The target is the YcgL domain-containing protein Asuc_1390 from Actinobacillus succinogenes.

Target sequence: MLCAIYKSKKKDGMYLYIEKRDDFSVLPDSLREAFGIPVFVMLFNLVGKKTLINTDNREVMEQIKQNGFYLQMPKKDDWLFTIEKSCDL

Starting antibody Fv, with each chain numbered sequentially: VH: QVQLQQSGPGLVKPSQTLSLTCAISGDSSITSRIAWNWIRQSPSRGLEWLGRIIYVYRWFNDYALSVKSRITINPDTSKNQFSLQLNSVTPEDTAVYYCARTHVGSPFGFGIWGQGTLVTVSS VL: DIQMTQSPSSLSASVGDRVTITCRASQTVDNRLAWYQQKPGKAPKLLIYAASNLESGVPSRFSGSGSGTDFTLTISSLQPEDFATYYCQQSYSGVTFGQGTKVEIK

Here is the predicted structure of the unmutated complex.
């Protein structure tokens, strides 16, 4: 499975993985609004020998199959700072 | 093993709010990262998808454009339920309403349906 | 908004017949198409997802084919329990259903 990876301009450390490049129709509308403008990062082969930093290739494939997308959250430490500021993202 | 059980009134007056509940039982949690949908069916309009909710890191929604200004779908995680509210109803909202879970292993279909609730909008 | 047009709107067939129902999308839906069977007073039942994948517990006489705009549901040997209305449904852009095809058994 090949996926396209995008980063969020709005929220540092948030990444979106979808199977078809530029096909954001798989996202719920309110998630698309929260993610903001997607910035293309790369194409990645989820069944190849290379692994993703800070994520599990198998989990990404399972969620893309289930929902059409996988959303990678910021590292836990960074996320805790965001919660304390009551950020709505 | 998963079952969806619907409840709510079958008669609603025009201009009021239609309110239905879907209870989830079996080996499925409302927070399972699978989408939860409302769909309705009438003789004049056929099957219509109304919207969905899904838990990712918080709740997200997606509503059909035709009802977006009037619809709300809410989770109740403590009861493992989700609800439909449709405001300002007219007789054209008369239909059988279904809740449904998106298919496990694919986003492109609805694998489990509630039993259906006929809601009549009439004076 | 993607319109889904089914053909025929109804048909009559005998037990053992091969039945074919078509669904046409107003624009490409890739393979994001499902087929449902509905009997009177019951909720729709998923038969086929992602255009051609048979749902668990659905008899193998049901099959789906097609991609893009033209899709087909086939019942290879019609059985008495297959009397129902059949619907296609796309999920490429929003969610829309066809108007249904009623299958009557002679």
């Amino acid at each position: 499975m090949l996926c396209a990876i995008y980063k969020s301009k709005k929220k540092d450390g948030m990444y979106l993985y979808i199977e078809k490049r530029d096909d954001f129709s798989v996202l719920p509308d309110s998630l698309r609004e929260a993610f903001g403008i997607p910035v293309f990062v790369m194409l990645f082969n989820l069944v190849g020998k290379k692994t993703l930093i800070n994520t599990d290739n198998r989990e990404v494939m399972e969620q893309i199959k289930q929902n059409g997308f996988y959303l990678q959250m910021p590292k836990k430490d960074d996320w805790l700072f965001t919660i304390e500021k009551s950020c709505d993202l | 093993q998963v079952q969806l059980q619907q409840s709510g009134p079958g008669l609603v007056k025009p201009s009021q709010t239609l309110s239905l509940t879907c209870a989830i039982s079996g080996d499925s949690s409302i927070t399972s990262r699978i989408a939860w949908n409302w769909i309705r069916q009438s003789p004049s309009r056929g099957l219509e998808w109304l919207g969905r909710i899904i838990y990712v890191y918080r709740w997200f929604n997606d509503y059909a454009l035709s009802v977006k200004s009037r619809i709300t779908i809410n989770p109740d995680t403590s009861k493992n339920q989700f609800s439909l509210q449709l405001n300002s109803v007219t007789p054209e909202d008369t239909a059988v309403y279904y809740c449904a879970r998106t298919h496990v292993g694919s986003p492109f279909g609805f694998g489990i349906w509630g039993q259906g609730t006929l809601v009549t909008v009439s004076s | 908004d993607i319109q889904m047009t089914q053909s025929p709107s109804s048909l009559s067939a005998s037990v053992g017949d091969r039945v074919t129902i078509t669904c046409r999308a107003s624009q490409t839906v890739d393979n994001r198409l499902a087929w449902y069977q509905q009997k009177p007073g019951k909720a729709p039942k998923l038969l086929i997802y992602a255009a051609s994948n048979l749902e668990s517990g659905v008899p193998s006489r049901f099959s789906g084919s097609g991609s893009g705009t033209d899709f087909t549901l086939t019942i290879s040997s019609l059985q008495p329990e297959d009397f129902a209305t059949y619907y296609c449904q796309q999920s490429y852009s929003g969610v829309t259903f066809g108007q249904g095809t009623k299958v009557e058994i002679k």

All structures and binding effects here are model predictions, so experiments might show something different.

## Step 1: Heavy R33K

What happens when heavy R33K puts lysine in place of arginine in CDR-H1?

Prediction: The predicted affinity increases. Both residues are positively charged, and both make a backbone hydrogen bond to target N67. Lysine has a smaller tip that may be easier to accommodate, but the unchanged contact does not explain the gain. K33 becomes part of the parent sequence, the best design so far.

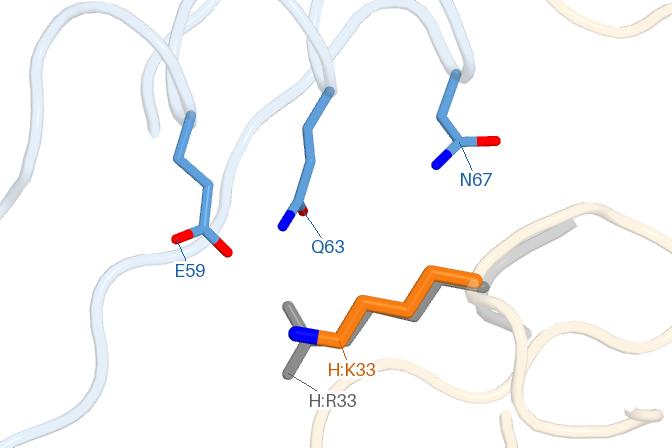
Heavy R33K beside target E59, Q63 and N67, with the old side chain gray, the new one orange and target residues blue. These views use one predicted model apiece and draw its polar contacts as dashes; the text counts only contacts that most of the models share.

## Step 2: Heavy K33G, I34G and G105P

How do heavy K33G and I34G in CDR-H1 fare together with heavy G105P in CDR-H3?

Prediction: Together they lower predicted affinity, and none is kept. The backbone hydrogen bond to target N67 moves from position 33 to 34, while I34's packing against target Q66 and G105's backbone hydrogen bond to it both disappear. Farther away, heavy I54 and F60 find new packing, but F60 leaves target P28, and target D29 loses its backbone bond with heavy N61 and its salt bridge with heavy K68. The interface seems to shift broadly, and this step cannot single out a cause.

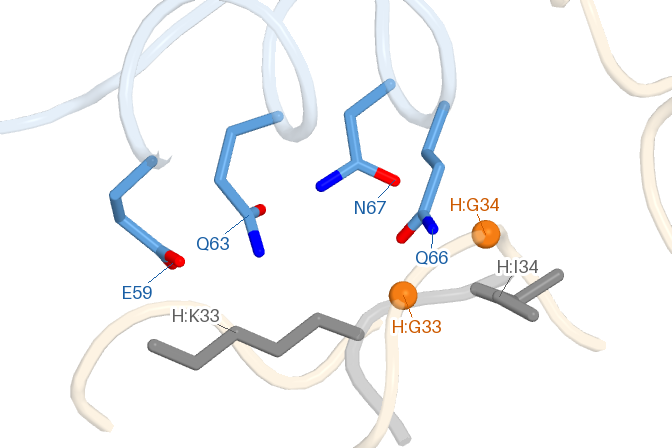
Heavy K33G and I34G with target E59, Q63, Q66 and N67.

## Step 3: Heavy R58L

What does heavy R58L, a swap from charged to hydrophobic in CDR-H2, do?

Prediction: Predicted affinity is higher, and L58 is carried forward. The arginine only grazes target A34, and the leucine only grazes target I83. Nearby, heavy F60 gains packing on target L71 as heavy Y57 loses it on target M14. The benefit may be indirect, with the loop settling differently against this nonpolar surface.

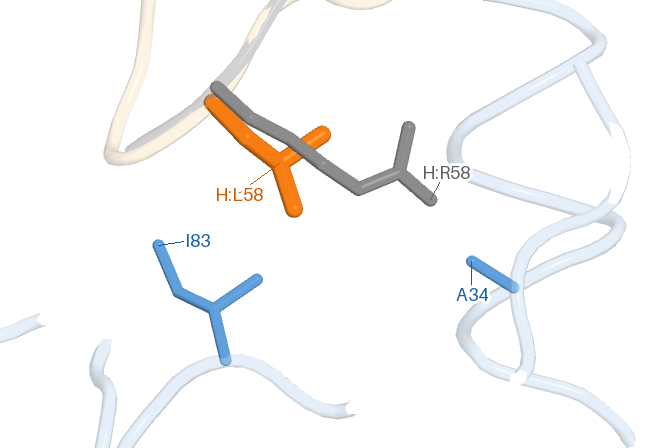
Heavy R58L with target A34 and I83.

## Step 4: Heavy K33I

How does CDR-H1 respond to the branched, nonpolar side chain of heavy K33I?

Prediction: Predicted affinity decreases, so K33 stays. Isoleucine keeps the backbone hydrogen bond to target N67 and adds packing on target Q63, while heavy Y57 gains a hydrogen bond to the backbone of target L71. These additions do not account for a decline. Lysine's flexible, charged side chain may simply suit this polar helix better.

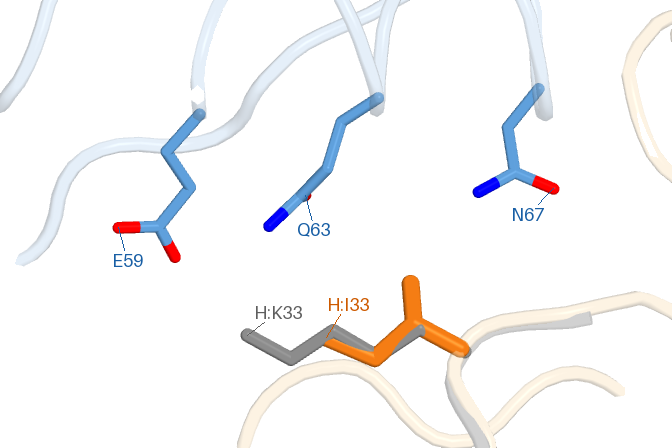
Heavy K33I with target E59, Q63 and N67.

## Step 5: Heavy I54L

What comes of moving a side-chain branch in CDR-H2 with heavy I54L?

Prediction: There is little change in predicted affinity. Isoleucine brushes target P28 and N67, whereas leucine packs against target N67 and F69. The closer fit brings no clear advantage here, and the parent sequence keeps I54.

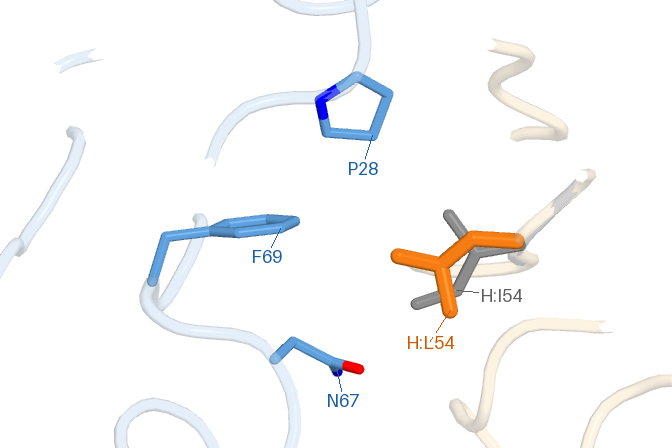
Heavy I54L with target P28, N67 and F69.

## Step 6: Heavy P107L

What follows when heavy P107L replaces the proline in CDR-H3?

Prediction: Predicted affinity stays about level. Proline packs on target Q66 and N67. Leucine keeps the N67 packing and, having the backbone NH that proline lacks, forms a hydrogen bond with the Q66 backbone. That gain may be offset by a looser loop, or by light D30 now lying near the similarly charged target D23. P107 remains.

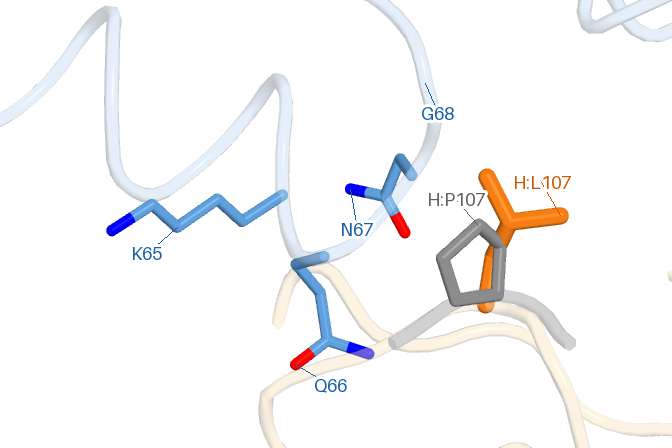
Heavy P107L with target K65, Q66, N67 and G68.

## Step 7: Heavy L58I

Does the exchange of isomers in heavy L58I matter?

Prediction: Predicted affinity is essentially unchanged. Leucine's faint touch on target I83 gives way to no consistent contact, and heavy Y57 picks up a hydrogen bond to the target L71 backbone. This fits a peripheral position where either nonpolar residue will serve. The parent sequence retains L58.

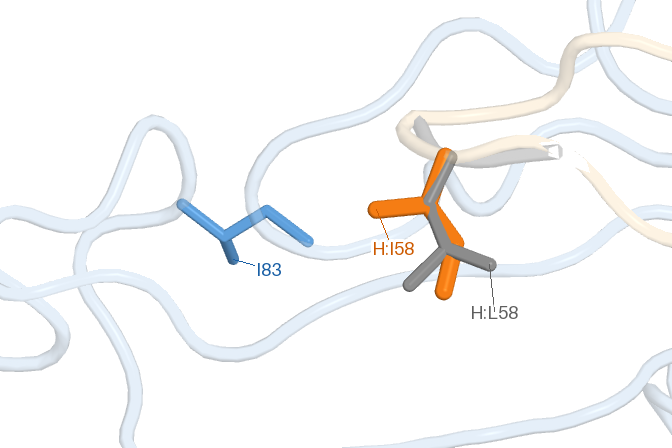
Heavy L58I with target I83.

## Step 8: Heavy R52E

What is the effect of reversing a CDR-H2 charge with heavy R52E?

Prediction: The result is lower predicted affinity, and the substitution is dropped. Arginine lightly touches target V26, L27 and P28, while glutamate just reaches P28. No salt bridge to the target is lost. A carboxylate may be poorly suited to this nonpolar stretch, particularly with the acidic target D29 next along the chain.

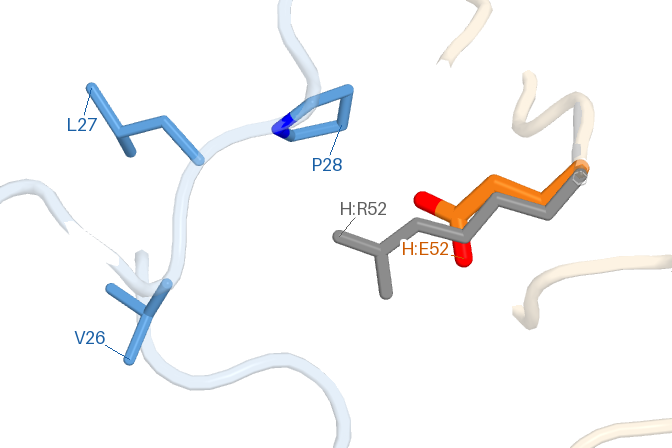
Heavy R52E with target V26, L27 and P28.

## Step 9: Heavy I54S

How does the design fare with a small, polar residue from heavy I54S?

Prediction: Predicted affinity decreases sharply, and I54 stays. Isoleucine makes only glancing contact with target P28 and N67, yet with serine the complex can no longer be modelled reliably. Since leucine is tolerated here, the position probably needs hydrophobic bulk, perhaps to support CDR-H2 as much as to touch the target.

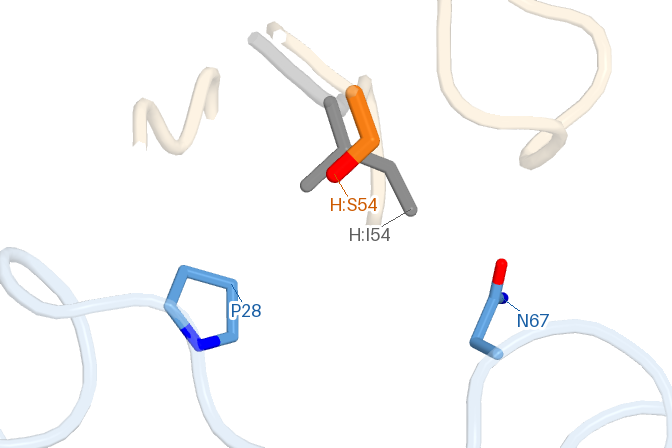
Heavy I54S with target P28 and N67.

## Step 10: Heavy Y57W

What does the larger aromatic group of heavy Y57W do in CDR-H2?

Prediction: Predicted affinity holds roughly steady. Tyrosine packs on target L71 and M73, and tryptophan on M73 alone. Either aromatic seems able to cover this hydrophobic spot, with no reward for extra size. Y57 is retained.

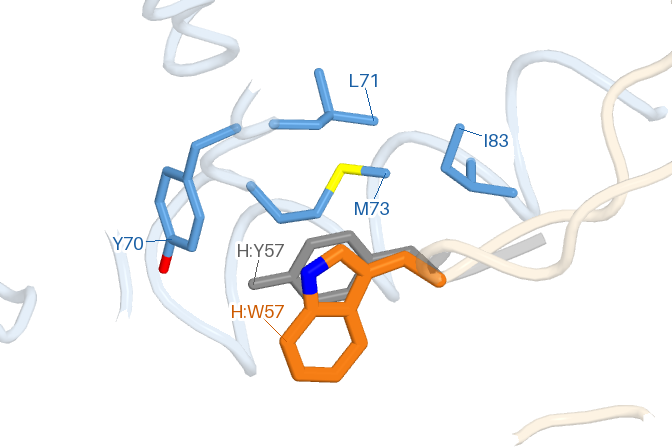
Heavy Y57W with target Y70, L71, M73 and I83.

## Step 11: Heavy P107Y

How does an aromatic residue fare in CDR-H3 with heavy P107Y?

Prediction: The predicted affinity is about the same. Tyrosine extends proline's packing on target Q66 and N67 to V26 and G68, and makes backbone hydrogen bonds with target K65 and Q66. Light Y92 also gains a hydrogen bond to target K20. However, light R32 loses its hydrogen bond to target S25, and heavy D62 stops packing on target D29. The gains and losses may cancel, and P107 stays.

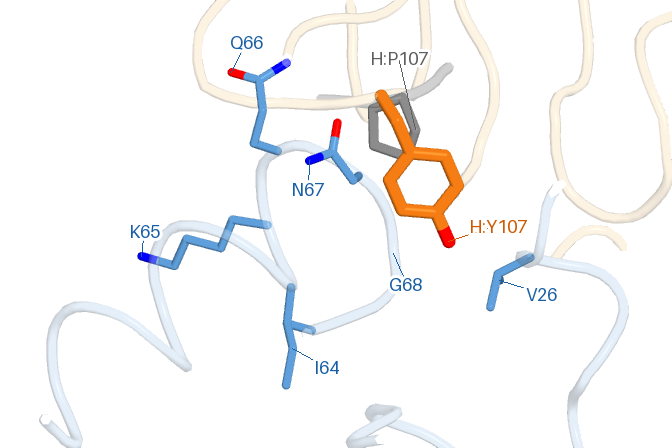
Heavy P107Y with target V26, I64, K65, Q66, N67 and G68.

## Step 12: Light R32E

What happens when light R32E reverses a charge in CDR-L1?

Prediction: Predicted affinity is much lower, and R32 is kept. Arginine forms a salt bridge with target D23 and a hydrogen bond to target S25. The glutamate variant has no dependable modelled position on the target, so its contacts are unknown. A likely cause is that attraction to D23 turns into repulsion.

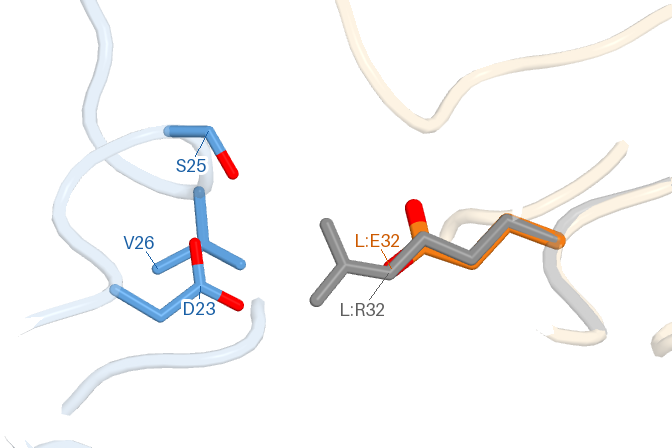
Light R32E laid onto the parent's pose, with target D23, S25 and V26.

## Step 13: Heavy F60Y

What difference does the added hydroxyl of heavy F60Y make in CDR-H2?

Prediction: It brings a large decrease in predicted affinity. Phenylalanine nestles among target P28, S30, L31 and L71, whereas tyrosine yields no trustworthy model of the complex. This largely nonpolar site may lack either room or a hydrogen-bonding partner for the hydroxyl. The parent sequence keeps F60.

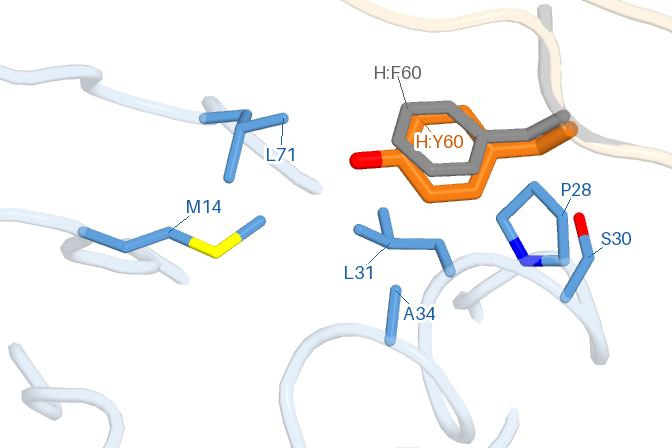
Heavy F60Y laid onto the parent's pose, with target M14, P28, S30, L31, A34 and L71.

## Step 14: Heavy G105P

What does heavy G105P do by itself?

Prediction: Predicted affinity decreases, so G105 remains. Glycine makes a backbone hydrogen bond to target Q66, while proline merely skims target K65 and Q66. Proline cannot donate a backbone hydrogen bond and restricts the loop's shape, either of which could explain the loss. It may also have contributed to the decline in step 2.

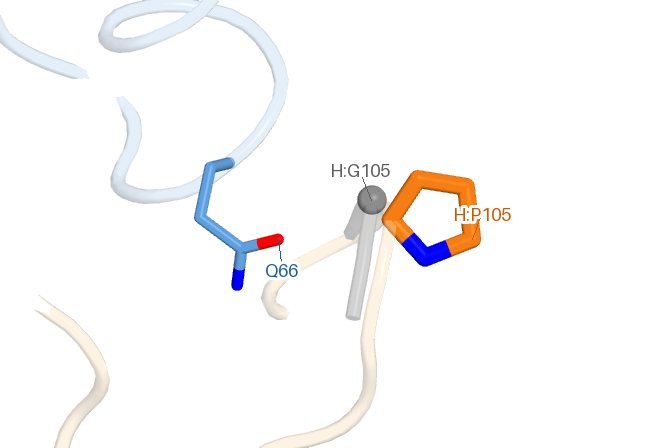
Heavy G105P with target Q66.

## Step 15: Heavy R52M, I54L and T102N

How do heavy R52M and I54L in CDR-H2 combine with heavy T102N in CDR-H3?

Prediction: Predicted affinity increases, and all three enter the parent sequence. M52 packs on target P28, which arginine only brushed, and L54 again packs on target N67 and F69. N102, like threonine, scarcely reaches target Q66. Meanwhile heavy F60 loses its packing on target S30, and light D30 moves close to the acidic target D23.

Better nonpolar coverage of P28 and F69 is a plausible explanation. Still, I54L alone made little difference and the other two are not tested separately, so the credit belongs to the combination.

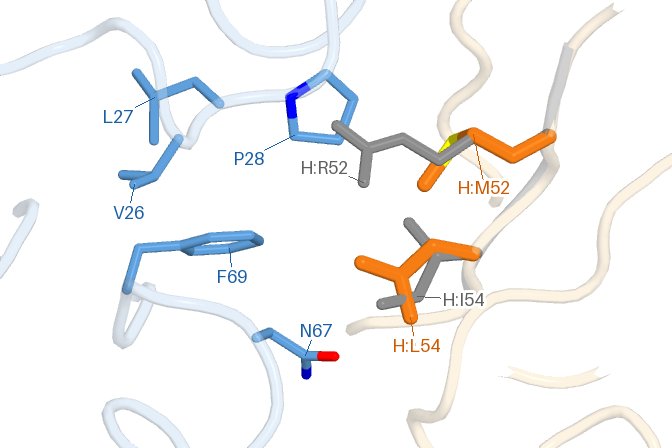
Heavy I54L and R52M with target V26, L27, P28, N67 and F69.

## Step 16: Heavy V104S

What comes of making CDR-H3 more polar with heavy V104S?

Prediction: Predicted affinity hardly moves. Valine and serine both have only marginal contact with target Q66, which suggests that this side chain contributes little to the interface. V104 stays.

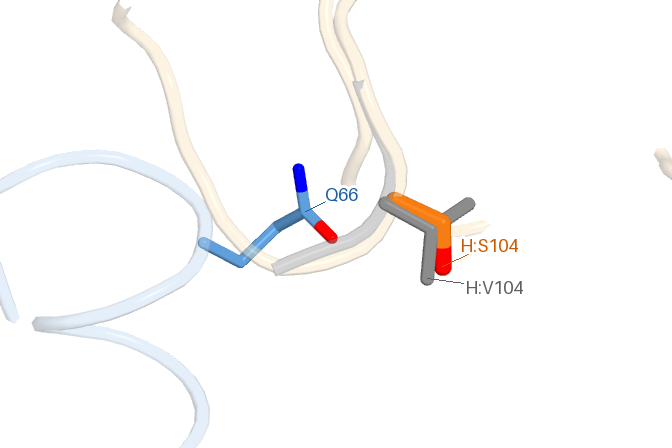
Heavy V104S with target Q66.

## Step 17: Heavy P107D

How does CDR-H3 take a negative charge from heavy P107D?

Prediction: Predicted affinity is lower, and P107 is retained. Like leucine, aspartate keeps the packing on target N67 and trades packing on Q66 for a backbone hydrogen bond. Elsewhere, heavy M52 comes off target P28 and light R32 loses its salt bridge with target D23, although light D30 also moves away from that like charge. Because leucine and tyrosine were tolerated in an earlier parent sequence, the charge seems a likelier problem than the loss of proline.

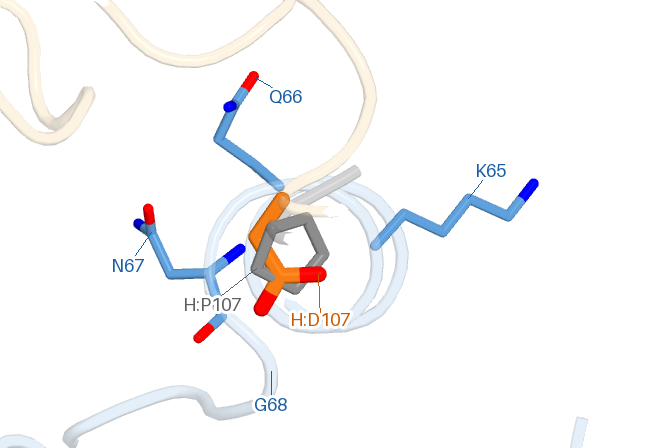
Heavy P107D with target K65, Q66, N67 and G68.

## What this target wants

The best design is the one from step 15, carrying heavy R33K, R52M, I54L, R58L and T102N. Its interface is modelled with confidence, and its predicted affinity is much higher than that of the starting antibody.

Final sequence: VH: QVQLQQSGPGLVKPSQTLSLTCAISGDSSITSKIAWNWIRQSPSRGLEWLGMILYVYLWFNDYALSVKSRITINPDTSKNQFSLQLNSVTPEDTAVYYCARNHVGSPFGFGIWGQGTLVTVSS VL: DIQMTQSPSSLSASVGDRVTITCRASQTVDNRLAWYQQKPGKAPKLLIYAASNLESGVPSRFSGSGSGTDFTLTISSLQPEDFATYYCQQSYSGVTFGQGTKVEIK

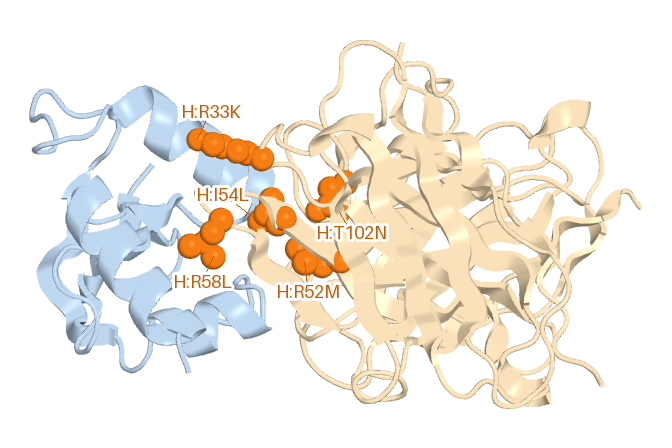
The whole final complex, with the target pale blue, the antibody pale orange and side chains that differ from the start as orange spheres.

The predictions favor nonpolar coverage of target P28, L31, F69, L71 and M73 by CDR-H2. That means phenylalanine at heavy 60, leucine or isoleucine at heavy 54, and an aromatic at heavy 57. Heavy M52 belongs to the favored combination, and peripheral heavy 58 does better with a nonpolar residue than with arginine.

At the helix bearing target Q66 and N67, the models favor backbone hydrogen bonds from heavy K33, H103 and G105. Lysine is the preferred side chain at heavy 33, while heavy 107 accepts proline, leucine or tyrosine. Across the target's loop, they favor positively charged light R32 opposite D23. The final model also pairs light D30 with target K20, heavy K68 with target D29, and heavy N61 with the backbone of target D29 and S30, though these positions are never varied.

The substitutions most strongly disfavored by the predictions are heavy F60Y, heavy I54S and light R32E. Acidic residues at heavy 52 or 107, isoleucine at heavy 33 and proline at heavy 105 are also worth avoiding. Extra contacts alone do not reliably raise predicted affinity, so each is best weighed against what shifts elsewhere in the interface.